# Nanobody variants against a HicB-like antitoxin protein

The target was the HicB-like antitoxin of toxin-antitoxin system domain-containing protein.

Target sequence, possibly a single domain: MKFPIAIHKDKGSDYGVIVPDFPGCHSWGETIELALTNTIEAIELWVESAIEGGMSVEFKPSTVESLRQNPDYVDAIWAMVDVDPSERAH

Starting nanobody, numbered sequentially along the chain: EVQLVESGGGVVQPGRSLRLSCAASGFTRSFYTLHWVRQAPGKGLEWIGNIFGSFGAEYNPSLKSLVTISRDDSTNTLYLQMNSLRAEDTAIYYCARSEPLGGGFLFGEMYWGKGTLVTVSS

The two are predicted to dock like this:
């Protein structure tokens, strides 16, 4: 499944990433490419933790078009990451 | 060292509002997440929401309409505004800090405050 992610670069720092469909799922990287890779792992860990906590997890990815309307994301760089959250193995 | 000090708890009547504060300090990486988490008597931890970087707040979907999280960057103070309080909102409220990849679920390394008690009682 493809999930939108919002990437932000603070002055003098690395790239921070938020995943709007998974509240509290965050990552970062020194490059956009590394931030994308780290975000895939962060989503997998987020889903694994939710399942271990007894949650029934439904996946309905948001669209970038709808998310961009939120003023909190006005300066975000948007990307899509392809993740199969059910394939996390230990 | 990281220090998190919550304040603003107390006894409030149902239907009222309350704002909690968390003073955060200490040396850290550029990216970290500040959370509000609560624990009702006899219950597990319930994640309320967080702030990460310059993005706005994210919320537990079941609480989103009831709370507002904000931060004053000049004082590095995290706030939790709670409205229309109910008896089920009685809990110890914690401010917590995690590093990226920690997610909104409370696994892995976290720095915790000592908590502030909120009692909603007629």
């Amino acid at each position: 499944m493809k999930f939108p992610i919002a990437i932000h670069k603070d002055k003098g720092s690395d790239y921070g990433v938020i995943v709007p469909d998974f509240p509290g799922c965050h990552s970062w990287g020194e490059t956009i490419e590394l931030a994308l890779t780290n975000t895939i792992e962060a989503i997998e860990l987020w889903v694994e933790s939710a399942i271990e906590g007894g949650m029934s997890v439904e996946f309905k990815p948001s669209t970038v078009e709808s998310l961009r309307q939120n003023p909190d994301y006005v300066d975000a760089i948007w990307a899509m990451v392809d993740v199969d959250p059910s394939e996390r193995a230990h | 060292e990281v220090q998190l000090v919550e304040s603003g708890g107390g006894v409030v009547q149902p239907g009222r509002s309350l704002r909690l504060s968390c003073a955060a300090s200490g040396f850290t990486r550029s990216f970290y997440t500040l959370h509000w988490v609560r624990q009702a008597p006899g219950k597990g931890l319930e994640w309320i929401g967080n702030i990460f970087g310059s993005f706005g707040a994210e919320y537990n979907p079941s609480l989103k309409s009831l709370v507002t999280i904000s931060r004053d960057d000049s004082t590095n103070t995290l706030y939790l505004q709670m409205n229309s309080l109910r008896a089920e909102d009685t809990a110890i409220y914690y401010c917590a800090r995690s590093e990226p990849l920690g997610g909104g679920f409370l696994f892995g390394e976290m720095y915790w405050g000592k908590g502030t008690l909120v009692t909603v009682s007629s």

All structures and effects on binding were computed, so they are plausible guesses rather than measurements.

## 1. F55T

The CDR2 swap F55T was predicted to impair binding relative to the starting design. F55 had rested against target A6, I7, H8, I18 and Y73, whereas the mutant could not be placed reliably. Threonine was probably too small and polar to cover this largely hydrophobic patch, and F55 stayed.

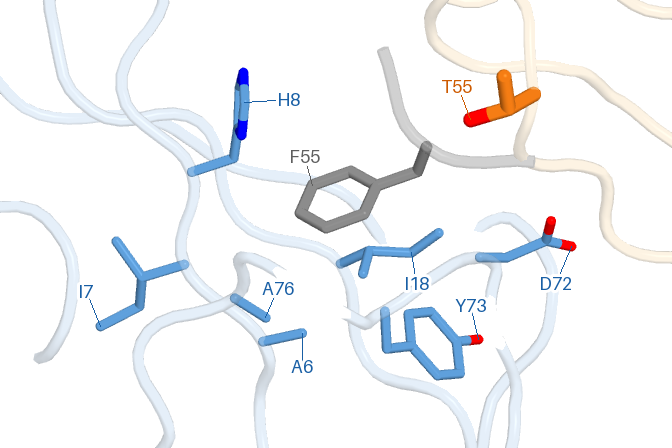
F55T laid onto the earlier design's pose, with the old side chain gray, the new one orange and target residues, including A6, I7, H8, I18 and Y73, blue. The close-ups each come from a single predicted structure, whose polar contacts are dashed; the description keeps to bonds found in a majority of the models.

## 2. F52G

F52G, also in CDR2, was computed to be unfavorable and was dropped. The ring had lain against target strand residues G16, V17 and H26, and without it no dependable binding arrangement emerged. Glycine presumably left that surface uncovered and loosened the loop.

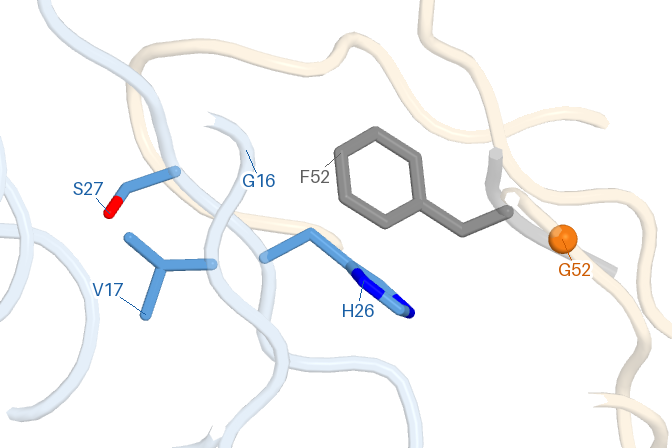
F52G beside target G16, V17, H26 and S27.

## 3. S30N and N50V

Together, S30N in CDR1 and N50V in CDR2 were expected to hurt binding. Binder S30 had made no lasting contact, and N50 had only grazed target G24 and H26. The mutant's placement was uncertain, a result these sparse contacts did not explain. Neither swap was kept.

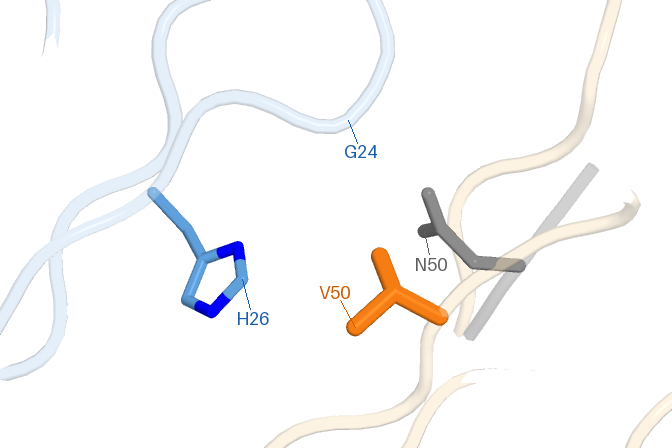
N50V near target G24 and H26.

## 4. T33V

The CDR1 swap T33V was predicted to be advantageous, and this mutant became the best design so far. Threonine had both pressed against target H26 and hydrogen-bonded to it. Valine, similar in size but lacking the hydroxyl, kept the packing while binder N50 took up a hydrogen bond to that histidine.

Binder F52 and L101 also reached target I18 and W28, respectively, although binder E58 lost its hold on target P23 and G24, and binder P100 left target S27. Position 33 apparently had no need for a polar group.

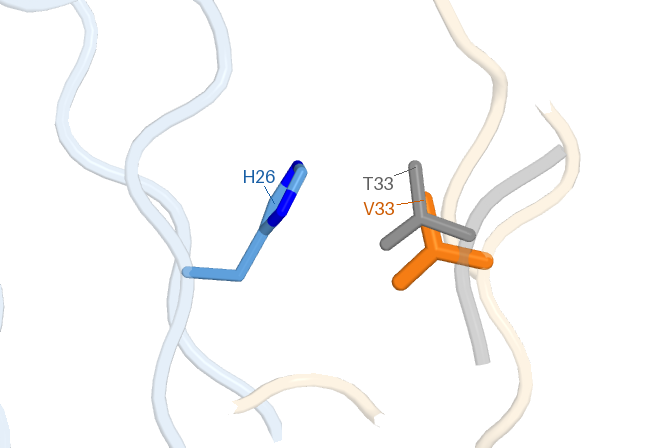
T33V next to target H26.

## 5. G56P and L101N

Combining G56P in CDR2 with L101N in CDR3 was predicted to improve binding greatly, and both were carried forward. Where glycine had merely brushed target D72, proline sat against target D72 and Y73. Nearby, binder S54 gained a hydrogen bond to target D10, and binder F55 spread onto target G16 and V17. L101 had leaned on target W28, while the asparagine only skimmed target H26.

Proline may have added contact surface and steadied CDR2, but neither swap was tested separately.

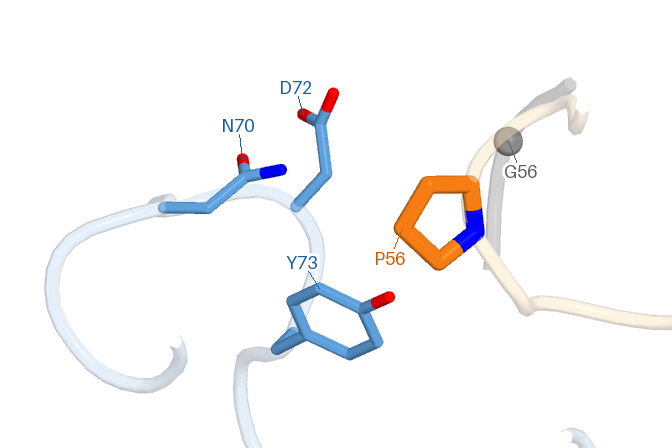
G56P with target N70, D72 and Y73.

## 6. G103P

On its own, G103P in CDR3 was computed to be unfavorable, leaving the best design so far unchanged. The glycine's faint contacts with target W46 and S49 gave way to proline packing against L45 in the same target helix. Binder G104 also gained a main-chain hydrogen bond with target G24. These apparent gains did not account for the outcome.

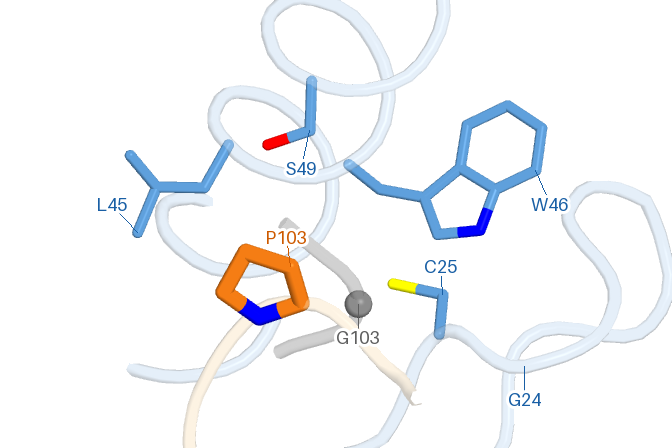
G103P among target G24, C25, L45, W46 and S49.

## 7. G103P and G104P

Pairing G103P with G104P was expected to help binding, and the double mutant became the best design so far. P103 now met both L45 and W46 of the target, while position 104 exchanged a glancing contact with target W46 for packing against target G24. Binder F105 gained target W46 and S49, and framework P61 reached target P23. The hydrogen bonds from binder N50 and S54 disappeared, as did the contact between binder F31 and target S13.

Only G104P separated this mutant from the previous one, so it was predicted to help when P103 was present. Adjacent prolines may have shaped CDR3 to fit the helix.

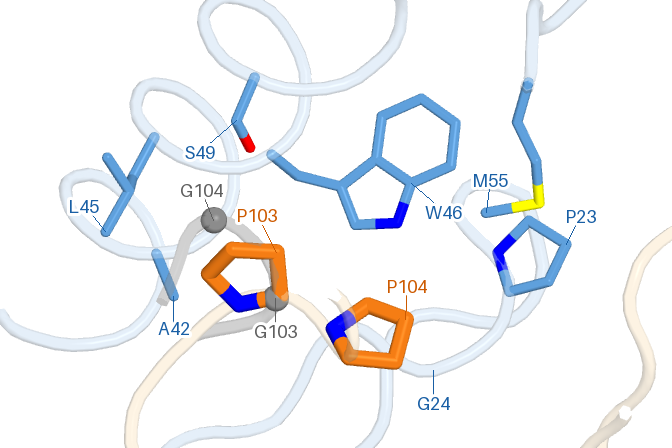
G103P and G104P with target residues including G24, L45, W46 and S49.

## 8. F55W and P104G

F55W with the reversion P104G was predicted to be severely damaging, and neither was retained. Tryptophan kept target A6, I7, H8 and I18 but traded target G16 and V17 for Y73 and A76. G104 hardly reached target G24, and binder P61 and F105 lost target P23 and W46, respectively.

The reversion restored the less favorable CDR3 of mutant 6, so the tryptophan's share of the decline remained unclear.

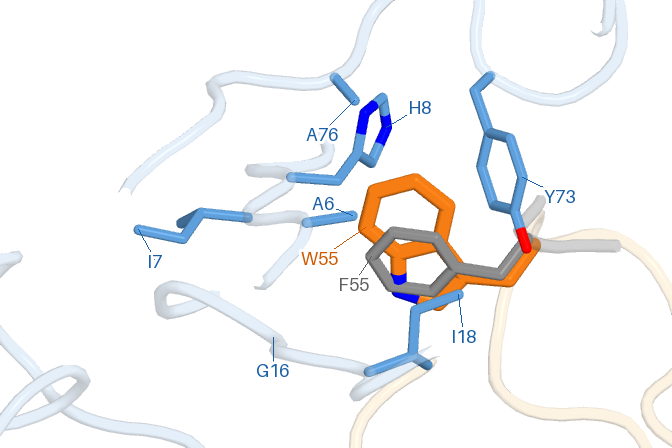
F55W against target A6, I7, H8, G16, I18, Y73 and A76.

## 9. F31R and E58Y

F31R in CDR1 plus E58Y in CDR2 was computed to be highly unfavorable and was discarded. F31 had covered target D14, G16 and W28, of which arginine just grazed W28. E58 had hydrogen-bonded to target H26 and the backbone of target G24. Tyrosine instead lay against target I18, P20 and G24 and bonded to target Y73, while framework W47 lost target P23.

Losing either the aromatic cover or the carboxylate's hydrogen bonds could have outweighed the new contacts.

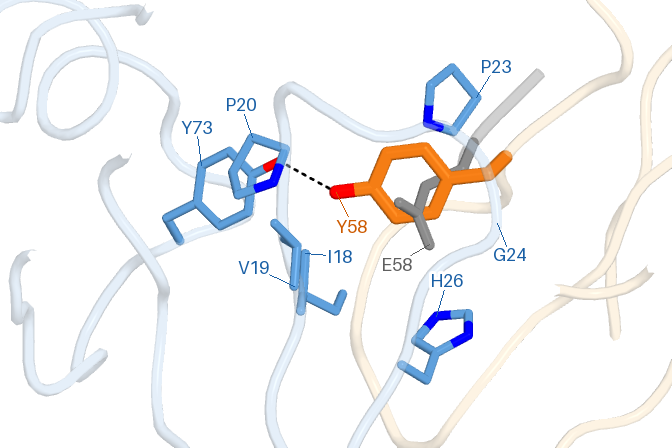
E58Y with target residues including I18, P20, G24, H26 and Y73.

## 10. F52H

The single swap F52H was predicted to impair binding sharply, so F52 remained. Histidine stayed against target H26 but lost target G16, and binder F31 came away from target D14 and G16. New hydrogen bonds from binder N50 to target G24 and H26 evidently did not compensate. Taken with F52G, this suggested a need for a full-sized nonpolar ring over the strands.

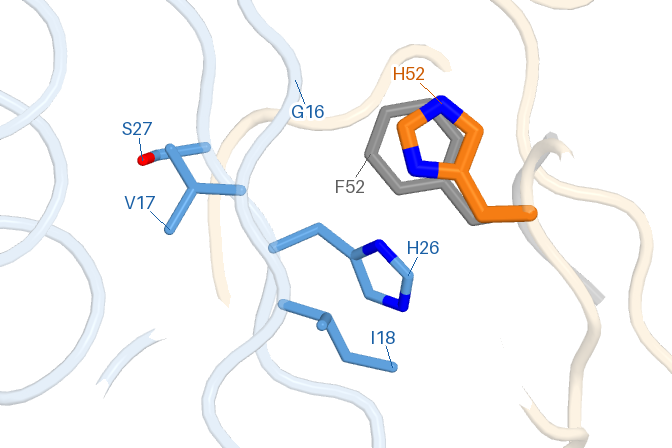
F52H beside target G16, V17, I18, H26 and S27.

## 11. E58L and F105N

E58L together with the CDR3 swap F105N was expected to hurt badly, and both were dropped. No trustworthy placement was obtained for this mutant. Leucine could not supply the glutamate's hydrogen bonds to target G24 and H26. Asparagine, small and polar, seemed a poor substitute for a ring that had spanned target W46, S49, A50, G53 and M55. Either loss might have dominated.

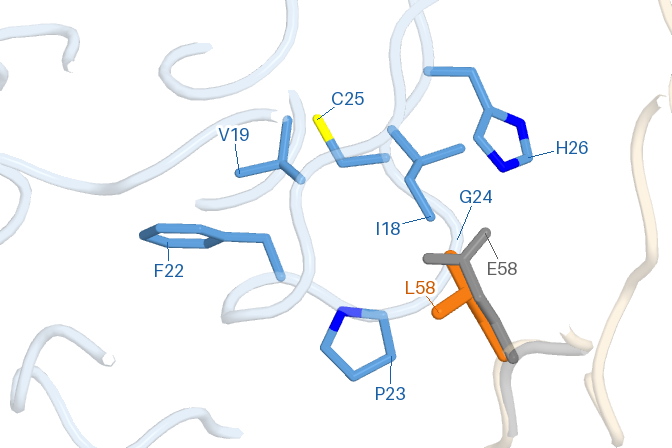
E58L laid onto the earlier design's pose, near target residues including I18, G24 and H26.

## 12. V33P and P56N

The mutant carrying V33P and P56N was computed to be much less favorable than the best design so far. P33 preserved the contact with target H26, and N56 hydrogen-bonded to target D72 but no longer met target Y73. Binder F31 moved from target D14, G16 and W28 toward target G12 and S13.

Adding a proline may have distorted CDR1, or removing one may have slackened CDR2. Neither swap was adopted.

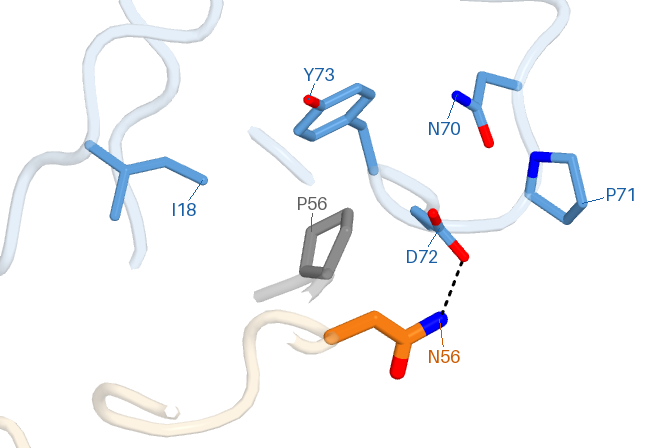
P56N with target I18, N70, P71, D72 and Y73.

## 13. S54H and P100Q

S54H in CDR2 and P100Q in CDR3 were jointly predicted to be very damaging and were set aside. Serine had only skirted target H8 and D72, whereas histidine settled against target H8 and hydrogen-bonded to target D10. Glutamine gave up the proline's packing against target W28 for a marginal contact with target S49.

The nanobody also shifted, separating framework W47 from target P23 and G24, and binder E58 from target I18. Local gains seemed to come at the expense of the wider fit.

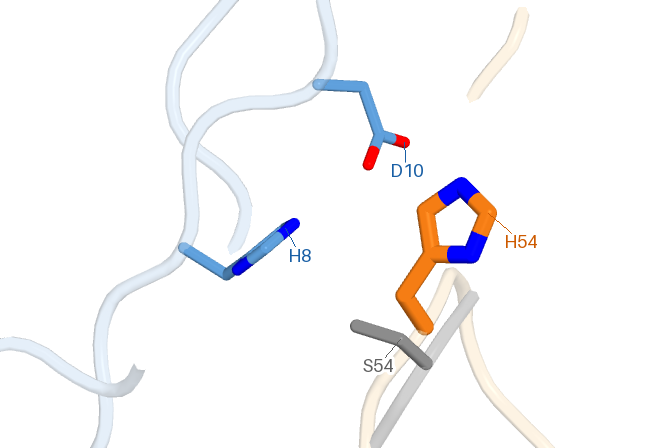
S54H near target H8 and D10.

## 14. P100N and G102Q

Two CDR3 swaps, P100N and G102Q, were predicted to impair binding as a pair and were not kept. N100 lost target W28 and found no stable partner. G102 had formed a main-chain hydrogen bond with target H26, but glutamine only brushed target L45. Glycine may have permitted the backbone shape needed for that bond, although the lost proline packing was an equally plausible cause.

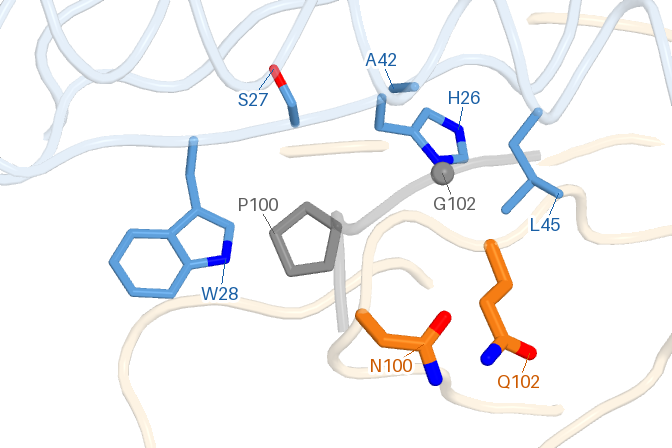
P100N and G102Q with target H26, S27, W28, A42 and L45.

## 15. F31W and S54T

F31W combined with S54T was expected to hurt, and the best design so far stood. Tryptophan lay against target S13 instead of the phenylalanine's partners, target D14, G16 and W28. Threonine, like serine, stayed at the fringe of target H8 and D72. The larger ring may have fitted poorly, but its effect was not isolated.

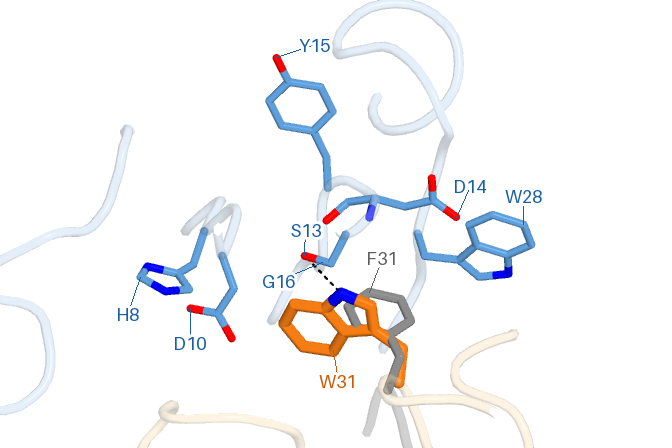
F31W among target residues including S13, D14, G16 and W28.

## 16. F105Y

F105Y was computed to be strongly unfavorable and was rejected. Phenylalanine had nestled among target W46, S49, A50, G53 and M55, while tyrosine retained only a light touch on target S49. Burying a hydroxyl without a hydrogen-bond partner is costly, which may explain why the ring left this mostly nonpolar site.

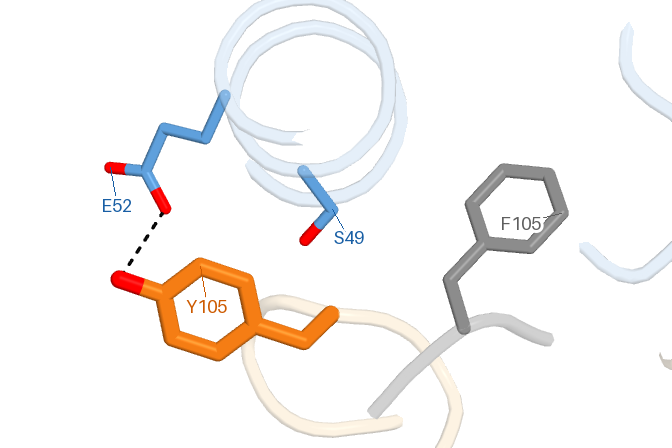
F105Y near target S49 and E52, with the old binder laid onto the new pose.

## 17. F105G

Removing the side chain through F105G was predicted to impair binding severely, so F105 stayed. Glycine made no persistent contact with the target helix, and the main-chain hydrogen bond between binder G102 and target H26 vanished too. The ring therefore seemed both to fill its own site and to help position CDR3.

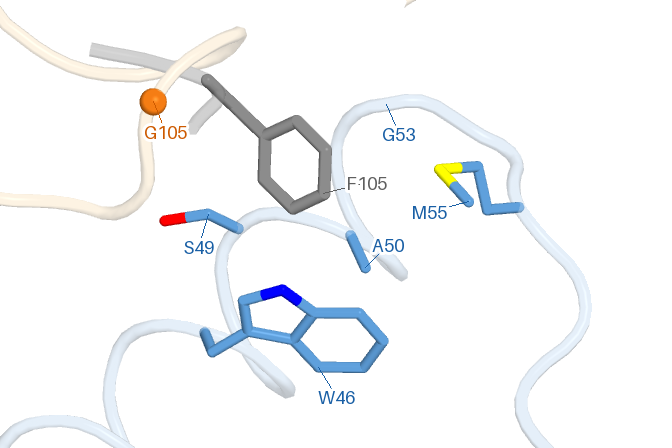
F105G beside target W46, S49, A50, G53 and M55.

## 18. P56R and F105L

P56R with F105L was predicted to be highly damaging, and neither was carried forward. Arginine remained against target D72, a potential charge partner, but lost target Y73. Leucine kept none of the phenylalanine's contacts with any consistency. This hinted that hydrophobicity alone was insufficient at position 105, though losing P56 could also have mattered.

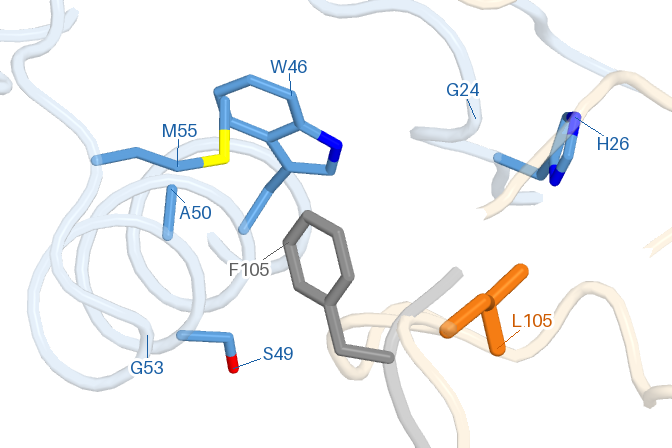
F105L with target residues including W46, S49, A50, G53 and M55.

## 19. R29N and P103A

R29N in CDR1 and P103A in CDR3 were together expected to hurt greatly, and both were dropped. Neither residue at position 29 engaged the target steadily. A103 kept target L45 but lost target W46, and binder F31 parted from target D14, G16 and W28. Alanine may have relaxed CDR3, or R29N may have disturbed CDR1 indirectly.

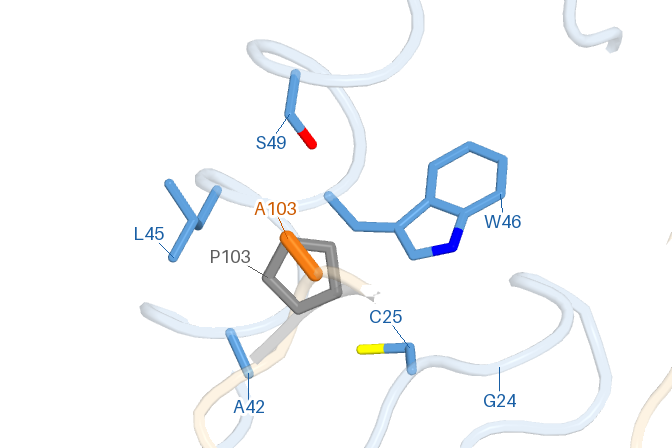
P103A near target G24, C25, A42, L45, W46 and S49.

## The best design and what the target favors

Mutant 7 was the best overall. It carried T33V, G56P, L101N, G103P and G104P, had a confidently modelled interface, and was predicted to bind far better than the start.

Final sequence: EVQLVESGGGVVQPGRSLRLSCAASGFTRSFYVLHWVRQAPGKGLEWIGNIFGSFPAEYNPSLKSLVTISRDDSTNTLYLQMNSLRAEDTAIYYCARSEPNGPPFLFGEMYWGKGTLVTVSS

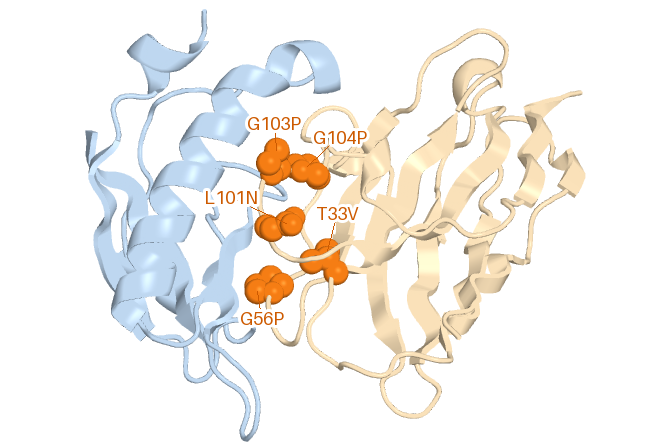
The whole final complex, with the target pale blue, the binder pale orange and side chains that differ from the start as orange spheres.

The predictions favored phenylalanines on two target surfaces. Binder F31, F52 and F55 covered the strands around target G16, while binder F105 occupied the helical site between target W46 and M55. Single swaps supported F52, F55 and F105, whereas the evidence for F31 came only from pairs.

Around target H26, the favored arrangement was a small nonpolar valine at binder position 33, a hydrogen-bonding glutamate at 58 and a glycine at 102 bonding through its backbone. Binder prolines supplied compact, rigid contacts: P56 with target D72 and Y73, P100 with target W28, and the P103 and P104 pair with target L45, W46 and G24. Positions 56, 58, 100 and 102 were varied only alongside others, so those preferences were less certain. Framework W47, N60 and P61, never varied, completed the interface around target P23 and M55.

The predictions argued against shrinking the phenylalanines or making them polar, and against introducing P103 without P104. Tryptophan at 31 or 55 showed no benefit in the pairs tried. Extra hydrogen bonds, especially from binder N50, often appeared in unfavorable mutants and seemed a poor trade for close nonpolar packing.